# Side-chain swaps in a nanobody against bacterial NIF3

The nanobody covered a surface of the bacterial NGG1p interacting factor NIF3 made up of helices and a neighbouring loop. The helices presented a hydrophobic patch of alanine, leucine, isoleucine and proline, bordered by acidic residues, while the loop offered polar side chains and exposed backbone. All structures and outcomes described here were predicted by a model, and none was tested in an experiment.

Target sequence: MSGSNKVKVWLTCPETHSEKLRMAIGDAGIGQIGNYSHCSFVTKGKGYFKPNNKADPHSGQKGKLEEVDEVVIEFVCEKEQIPLLKQIVEDNHPYEEVALDIFPLLNI

Starting nanobody: EVQLAESGGGLVEPGGSLRLSCAASGRTSSIRVMGWGRQAPGKQRELVATINADGKTYYVDSVKGRFTISRDNAKNTVYLQMNSLKPEDTAVYYCNARTYDALTGWEESWGQGTQVTVSS

Predicted starting complex, target first:
């Protein structure tokens, strides 16, 4: 057996969309552990970025470092669920560019 | 314990249609989410469509608008209607179920698979 079928997912999301996104993920069958469903851990934080000249014109703040209130949502899913997860994030996340990182897990 | 049996695969021309069926047996009252995965040669198996107990459906982008997952609860059967088929849809298609039991928790089952080949 080469490794775990599970991956750790790390994504950021504005607080305003966190519940919608978590519910959609759980409703699709992602984040099931033992006798629990919809399992995730949420951490509040600050996101920082500097838009370049191609940023959306209505922002009006090209080249300025931006600070936004975000959450990090962390959970475990199955490797087979990754393409479905990406689509769920795309459908329920307000940003076109999403910080979505996926890490393999070891079998223990 | 849940057992899954797929049928309906075959050879079809591009643009054609197929309907896959998956009959569930055993402890079918424990099923909470059903779905379809596929595995193309040399690739990892990936879920492409699911339907939960509330009837909500989820699809990957590559099949949205072309594939429809549905179920018949009286027959414990889930279907995948596959329209506008493309050569890149060629794969073994597997039925998937996620079950919940208070004593054993969440479990996952896969069927044996049915081959779908889209070729001119």
């Amino acid at each position: 057996m080469s490794g775990s079928n599970k991956v750790k997912v790390w994504l950021t999301c504005p607080e305003t969309h966190s519940e919608k996104l978590r519910m959609a993920i759980g409703d699709a069958g992602i984040g099931q552990i033992g006798n629990y469903s919809h399992c995730s851990f949420v951490t509040k934080g600050k996101g920082y970025f500097k838009p370049n000249n191609k940023a959306d014109p209505h922002s009006g703040q090209k080249g300025k470092l931006e600070e936004v209130d975000e959450v990090v949502i962390e959970f475990v899913c199955e490797k087979e669920q990754i393409p479905l997860l990406k689509q769920i994030v795309e459908d329920n996340h307000p940003y076109e560019e999403v910080a979505l990182d996926i890490f393999p897990l070891l079998n223990i | 314990e849940v057992q899954l049996a797929e049928s309906g695969g075959g050879l079809v021309e591009p643009g054609g249609s197929l309907r896959l069926s998956c009959a569930a047996s055993g402890r079918t009252s424990s099923i909470r989410v059903m779905g379809w995965g596929r595995q193309a040669p040399g690739k990892q198996r990936e879920l492409v469509a699911t339907i939960n107990a509330d009837g909500k459906t989820y699809y990957v982008d590559s099949v949205k608008g072309r594939f429809t997952i549905s179920r018949d609860n009286a027959k414990n059967t889930v279907y995948l209607q596959m329209n506008s088929l493309k050569p890149e849809d060629t794969a073994v298609y597997y039925c998937n179920a996620r079950t919940y039991d208070a004593l054993t928790g969440w479990e996952e089952s896969w069927g044996q698979g049915t081959q779908v080949t889209v070729s001119s």

Residues are numbered sequentially along each chain, without an antibody numbering scheme. A script chose the swaps, all in the binder. Each trial was built on and compared with the best design so far, called the parent sequence.

Trial 1. Val33→Ile changed a CDR1 residue that lay in light contact with target Ala28, Gly29 and Gln32. The variant ranked higher and became the parent sequence. Isoleucine kept those light contacts and also brushed target Asp27, although binder Lys56 lost its salt bridge to that residue. The extra methyl group may have filled space against the helix, but the contacts did not clearly explain the gain.

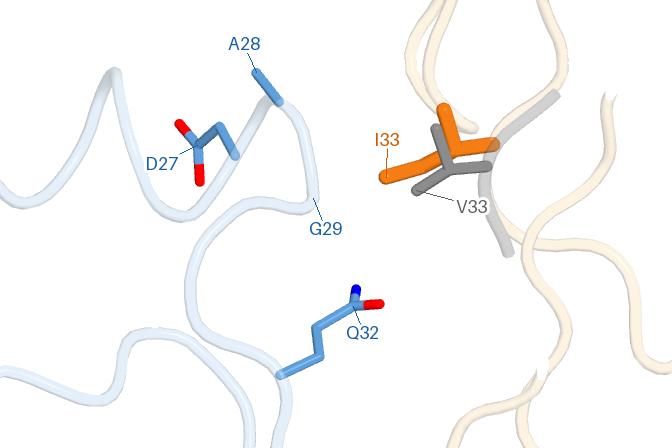
Val33→Ile beside target Asp27, Ala28, Gly29 and Gln32, with the old side chain in gray, the new one in orange and target residues in blue. Dashes in these pictures mark polar contacts in a single prediction; the text counts only contacts that most of the models share.

Trial 2. Tyr100→Arg replaced a CDR3 ring that rested against Asn35 in the target loop. The result was a predicted loss, and tyrosine stayed. Arginine still lay against Asn35 and added a hydrogen bond to its backbone, while binder Gln44 lost contact with target Lys79. The new bond perhaps did not repay the cost of ordering a long, flexible side chain.

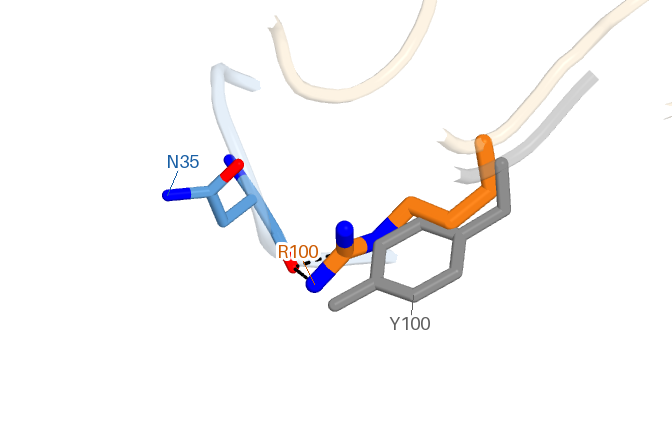
Tyr100→Arg beside target Asn35.

Trial 3. Arg98→Asp reversed a charge in CDR3. The arginine had hydrogen-bonded to the backbone of target Gly29, both bonded to and leaned on Gln32, and formed a salt bridge with Glu78. The variant ranked far lower and was discarded. The model could not place it reliably on the target. Aspartate was probably too short to replace these contacts, and its charge would be expected to repel Glu78.

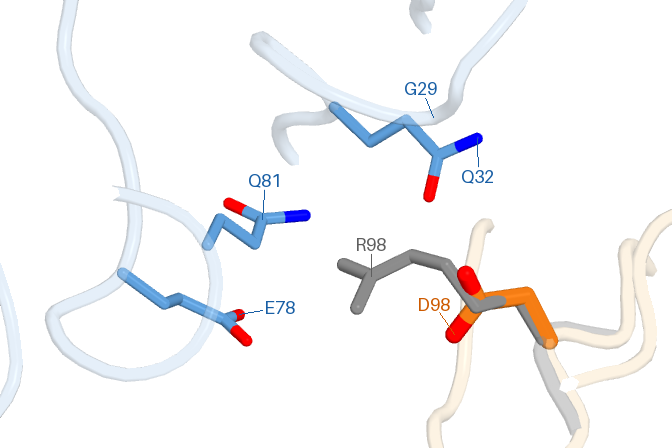
Arg98→Asp overlaid on the parent's pose, with target Gly29, Gln32, Glu78 and Gln81.

Trial 4. Tyr59→Asn altered a CDR2 residue that only grazed target Leu84 and Gln87. By the model, this variant was less likely to bind, so the parent sequence stood. Asparagine grazed the same residues, but binder Lys64 no longer rested on target Gln87, nor binder Gln44 on target Lys79. The tyrosine may have helped indirectly by supporting the nearby framework.

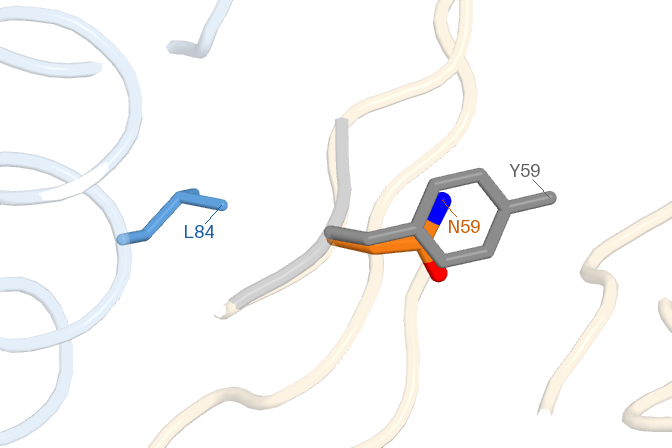
Tyr59→Asn near target Leu84.

Trial 5. Arg98→Pro exchanged the arginine that linked CDR3 to target Gly29, Gln32 and Glu78. A large predicted loss followed, and arginine was retained. No dependable bound arrangement emerged. Like aspartate, proline offered neither a positive charge nor side-chain hydrogen-bond donors, which probably mattered in both cases. It may also have distorted the base of CDR3.

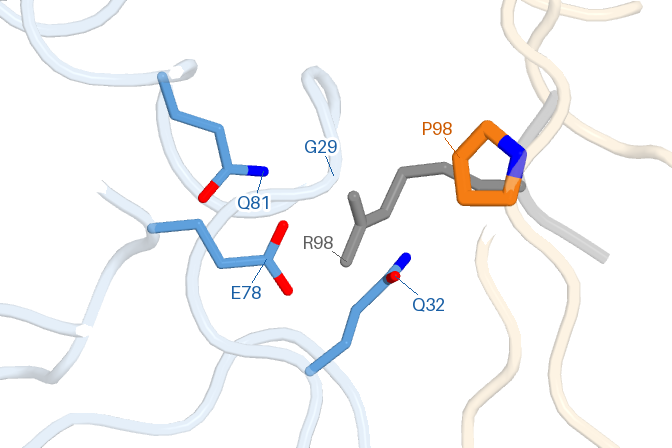
Arg98→Pro overlaid on the parent's pose, with target Gly29, Gln32, Glu78 and Gln81.

Trial 6. Tyr100→His put a different ring where tyrosine had leaned on target Asn35. The swap was predicted to strengthen binding and joined Ile33 in the parent sequence. Histidine hydrogen-bonded to Asn35, while the backbone of binder Gly105 gave up its bond to that residue. Since arginine had also made a hydrogen bond here yet ranked lower, the benefit probably lay in presenting a polar group on a compact, rigid ring.

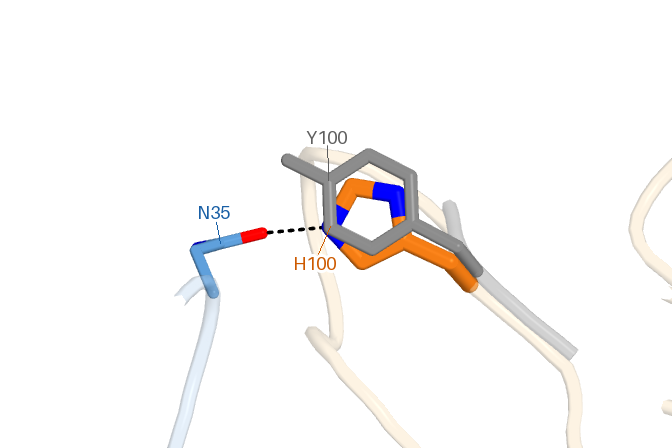
Tyr100→His beside target Asn35.

Trial 7. Tyr58→Phe, Trp106→Tyr and Glu108→Ser were made together. In CDR2, Tyr58 had covered target Asp27, Ala28, Leu84 and Ile88. In CDR3, Trp106 had lain across target Gln32, Asn35 and Ser37 with a backbone-to-backbone hydrogen bond to Gly34, and Glu108 had sat near the like-charged target Glu78. The combination ranked higher, and all three swaps were carried forward. Phe58 kept the same partners, Tyr106 kept the old contacts and added target Tyr36, and Ser108 only skimmed Glu78. Relief of charge repulsion and a better fit to the loop were both plausible, but no single swap could be credited.

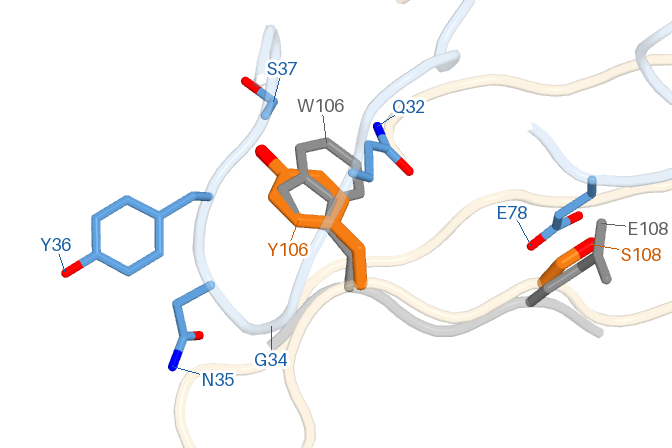
Trp106→Tyr and Glu108→Ser with target Gln32, Gly34, Asn35, Tyr36, Ser37 and Glu78.

Trial 8. Lys56→Arg, Tyr59→Met and Ser108→Asn were combined. Lys56 in CDR2 had by then regained its salt bridge with target Asp27. Tyr59 lightly touched target Leu84 and Gln87, as Ser108 did target Glu78. The model rated the variant far less likely to bind, and it was dropped. Its position on the target was uncertain, so contacts could not explain the loss or assign it to one swap.

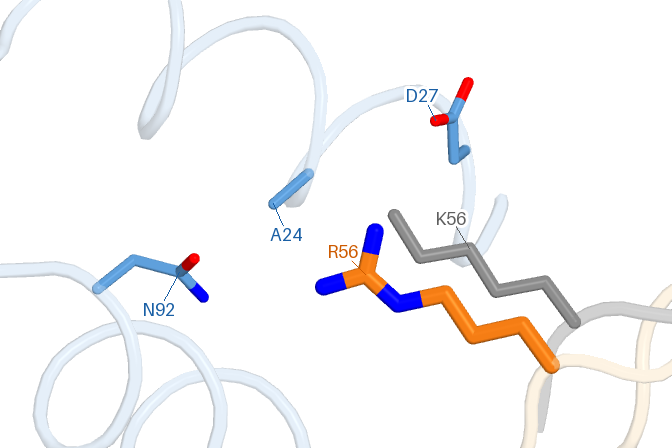
Lys56→Arg with target Ala24, Asp27 and Asn92.

Trial 9. Lys56→Arg, Arg98→Asp and Gly105→Ala changed the lysine paired with target Asp27, the arginine bonded to target Gly29, Gln32 and Glu78, and a CDR3 glycine that skirted target Gly34 and Asn35. This set ranked far lower and was not kept. The model found no convincing complex. Arg98→Asp had caused a large predicted loss alone and was probably sufficient here, leaving the other effects unknown.

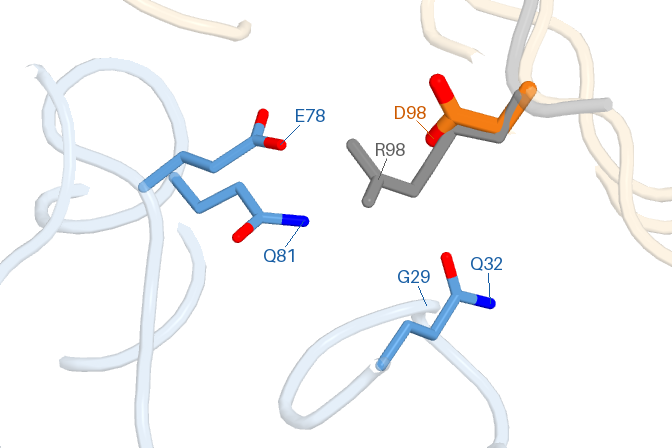
Arg98→Asp superimposed on the parent's pose near target Gly29, Gln32, Glu78 and Gln81.

Trial 10. Asp101→Glu lengthened an acidic CDR3 side chain in marginal contact with target Asn35. The ranking was essentially unchanged, and the parent sequence was kept. Glutamate made the same marginal contact, suggesting that its extra reach found nothing useful.

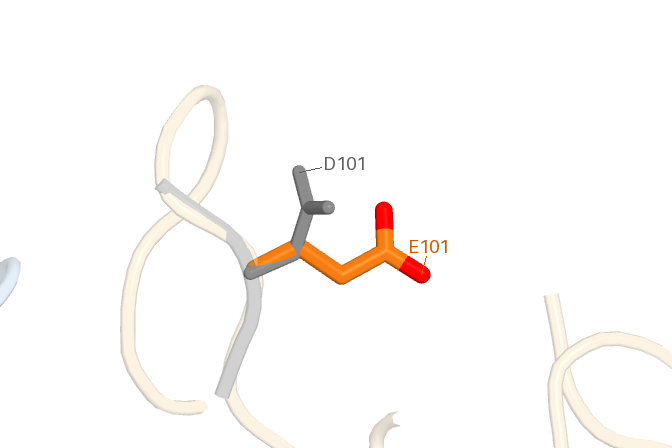
Asp101→Glu, with no target residue close enough to be drawn.

Trial 11. Tyr59→His, Arg98→Pro and Asp101→Gly came together. Tyr59 had grazed target Leu84 and Gln87, Arg98 had bonded to target Gly29, Gln32 and Glu78, and Asp101 had brushed target Asn35. The swaps were predicted to weaken binding greatly, and none was adopted. The variant could not be positioned with confidence. Losing Arg98 was the likeliest cause, given trial 5, though the other swaps may have contributed.

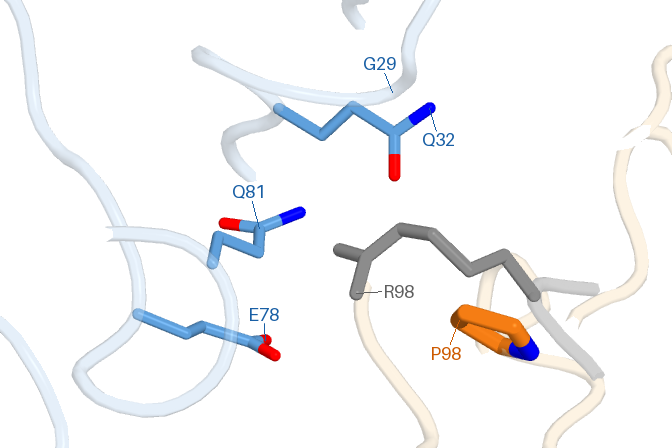
Arg98→Pro superimposed on the parent's pose near target Gly29, Gln32, Glu78 and Gln81.

Trial 12. Ser108→Arg placed a positive charge where serine had just reached target Glu78. It brought a large predicted loss, so serine stayed. Although a salt bridge might have been expected, the model gave no reliable complex in which to inspect contacts. Arginine may have been too bulky, or may have competed with binder Arg98, which already paired with Glu78.

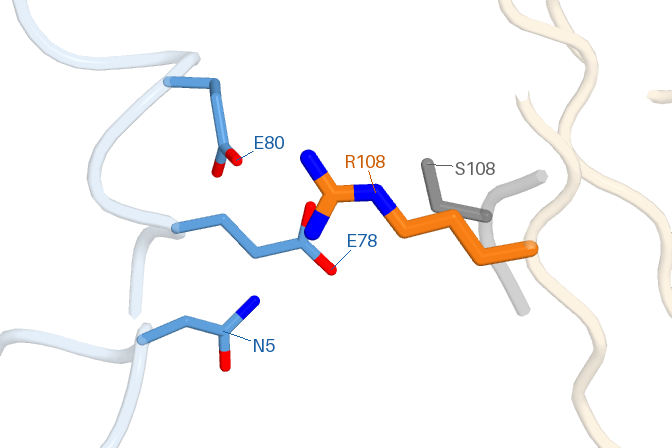
Ser108→Arg overlaid on the parent's pose, with target Asn5, Glu78 and Glu80.

Trial 13. Asp54→Ala removed a CDR2 charge that had no lasting contact with the target. The variant ranked about level with the parent sequence and was not adopted. Alanine also stayed clear of the target, while target Leu84 traded contact with binder Phe58 for contact with binder Leu47. The side chain at position 54 appeared to contribute little.

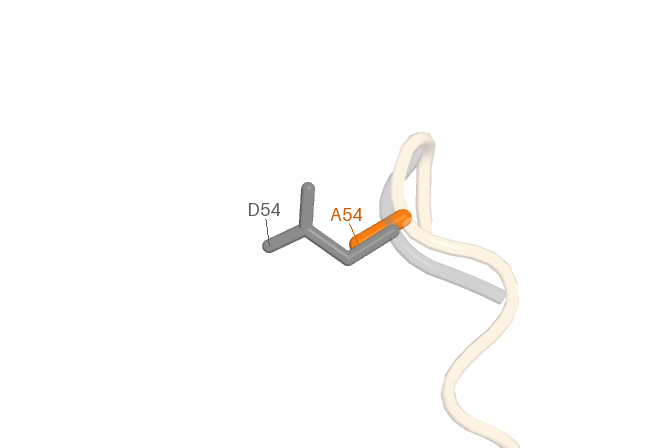
Asp54→Ala, with no target residue near enough to show.

Trial 14. Gly105→Gln added a side chain where CDR3 passed lightly over target Gly34 and Asn35. The variant ranked far lower, and glycine was kept. Glutamine found no stable partner. Binder His100 and the backbone of Ala102 lost their hydrogen bonds to Asn35, and Tyr106 came off target Gln32. Binder Glu107 gained a salt bridge with target Lys6 but also approached the like-charged Glu78. These changes suggested that CDR3 had shifted, perhaps because its earlier shape needed glycine's backbone freedom.

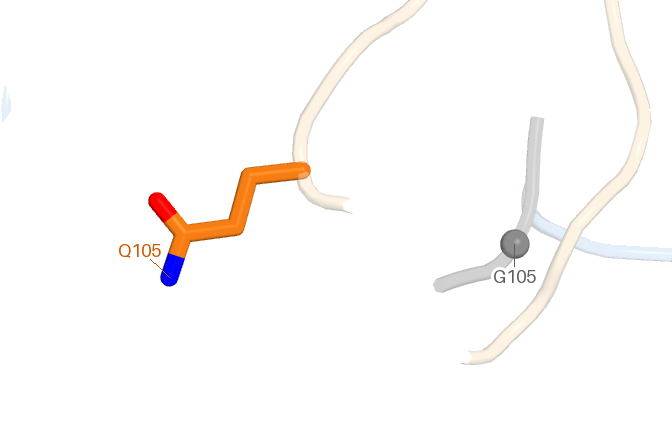
Gly105→Gln with the old binder overlaid on the new pose and no target residue close enough to be drawn.

Trial 15. Gly105→Trp put an aromatic side chain at the same spot beside target Gly34 and Asn35. By the model, binding was far less likely, and the parent sequence stood. No trustworthy placement was found. Together with the glutamine result, this suggested that the position had little room for a side chain or needed backbone angles suited to glycine.

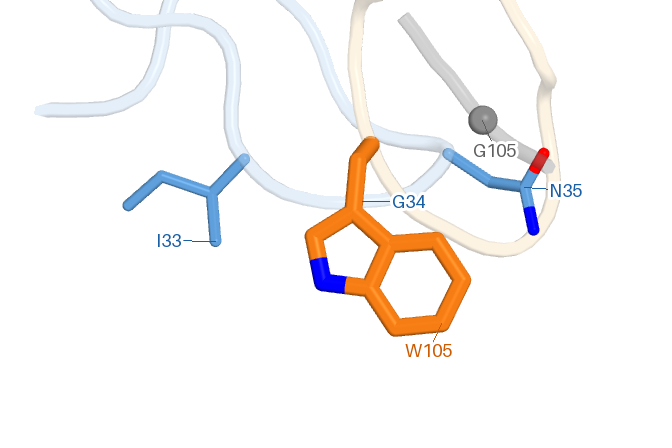
Gly105→Trp overlaid on the parent's pose, with target Ile33, Gly34 and Asn35.

Trial 16. Tyr106→Ser shortened the residue that lay across target Gln32, Asn35, Tyr36 and Ser37 and shared a backbone hydrogen bond with Gly34. The predicted loss was large, and tyrosine was retained. Serine kept the backbone bond and the Gln32 contact, even adding a hydrogen bond to Gln32, but no longer covered Asn35, Tyr36 or Ser37. Elsewhere, binder His100 settled against Asn35, and Leu47 replaced Phe58 against target Leu84. The broad surface of a ring, which tryptophan had also supplied, seemed to matter more than the added bond.

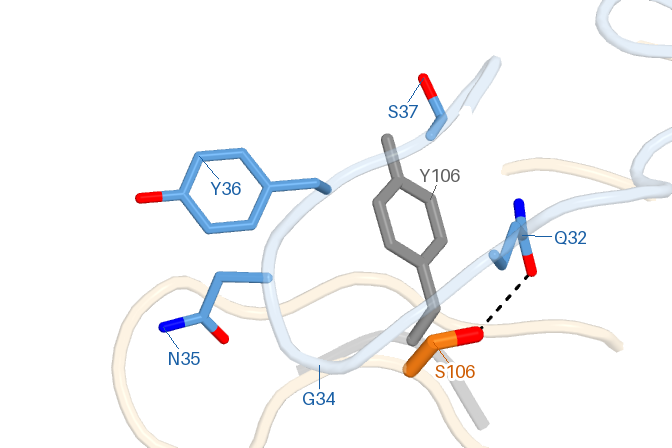
Tyr106→Ser with target Gln32, Gly34, Asn35, Tyr36 and Ser37.

Trial 17. Ile33→Thr, Phe58→Leu and Ala102→Gln changed a residue in each CDR. Ile33 had rested on target Ala28, Phe58 had covered target Asp27, Ala28, Leu84 and Ile88, and the Ala102 backbone had hydrogen-bonded to target Asn35. The variant ranked far lower and was set aside. The model did not settle on a bound arrangement. Reduced hydrophobic cover of the helices was a possible cause, but the swaps were not tested separately.

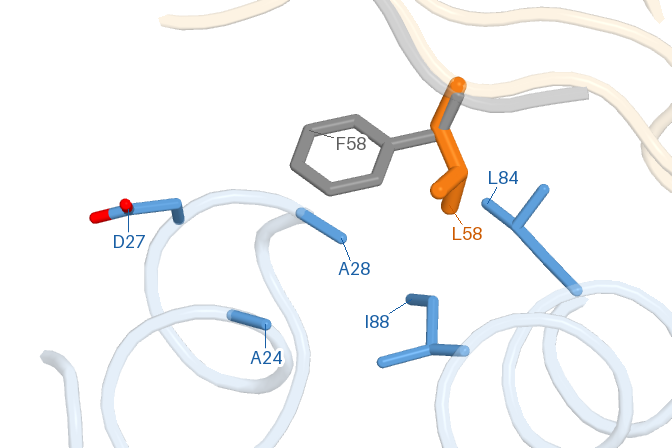
Phe58→Leu overlaid on the parent's pose, with target Ala24, Asp27, Ala28, Leu84 and Ile88.

The best design overall came from trial 7 and carried Val33→Ile, Tyr58→Phe, Tyr100→His, Trp106→Tyr and Glu108→Ser. It ranked far higher than the starting nanobody, and its interface was predicted with moderate confidence.

Final nanobody: EVQLAESGGGLVEPGGSLRLSCAASGRTSSIRIMGWGRQAPGKQRELVATINADGKTFYVDSVKGRFTISRDNAKNTVYLQMNSLKPEDTAVYYCNARTHDALTGYESSWGQGTQVTVSS

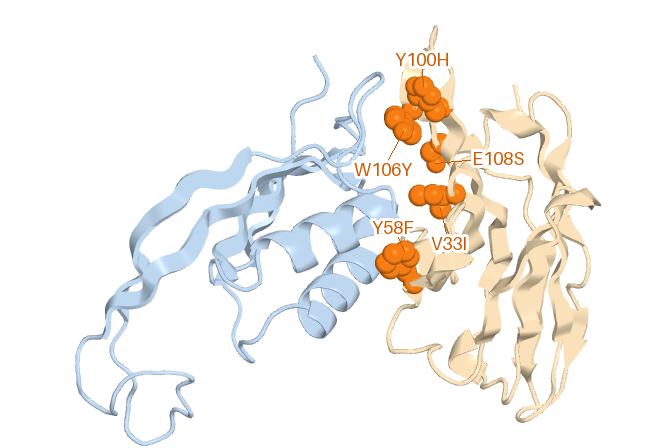
The final complex, with the target in pale blue, the binder in pale orange and side chains that differ from the start as orange spheres.

Against the target helices, the predictions favored hydrophobic side chains: binder Ile33 on Ala28, and an aromatic ring at position 58 across Asp27, Ala28, Leu84 and Ile88. Binder Leu47, Thr50, Val60 and Trp110 extended this cover, while Arg45, Lys56 and Lys64 paired with target Glu80, Asp27 and Asp91, respectively. Of these positions, only 33 was varied alone, so the case for the others rested mainly on modelled contacts.

Against the target loop, the predictions favored Arg98 to link Gly29 and Gln32 with nearby Glu78, a compact polar ring at 100 for Asn35, glycine at 105 and an aromatic residue at 106. The best design also had a small, neutral residue at 108 and kept Tyr59 despite its light contact, whereas single swaps at 54 and 101 made little difference. The changes to avoid, by the model, were replacing Arg98, adding bulk at 105, stripping the ring from 106 or 59, and placing arginine at 100 or 108.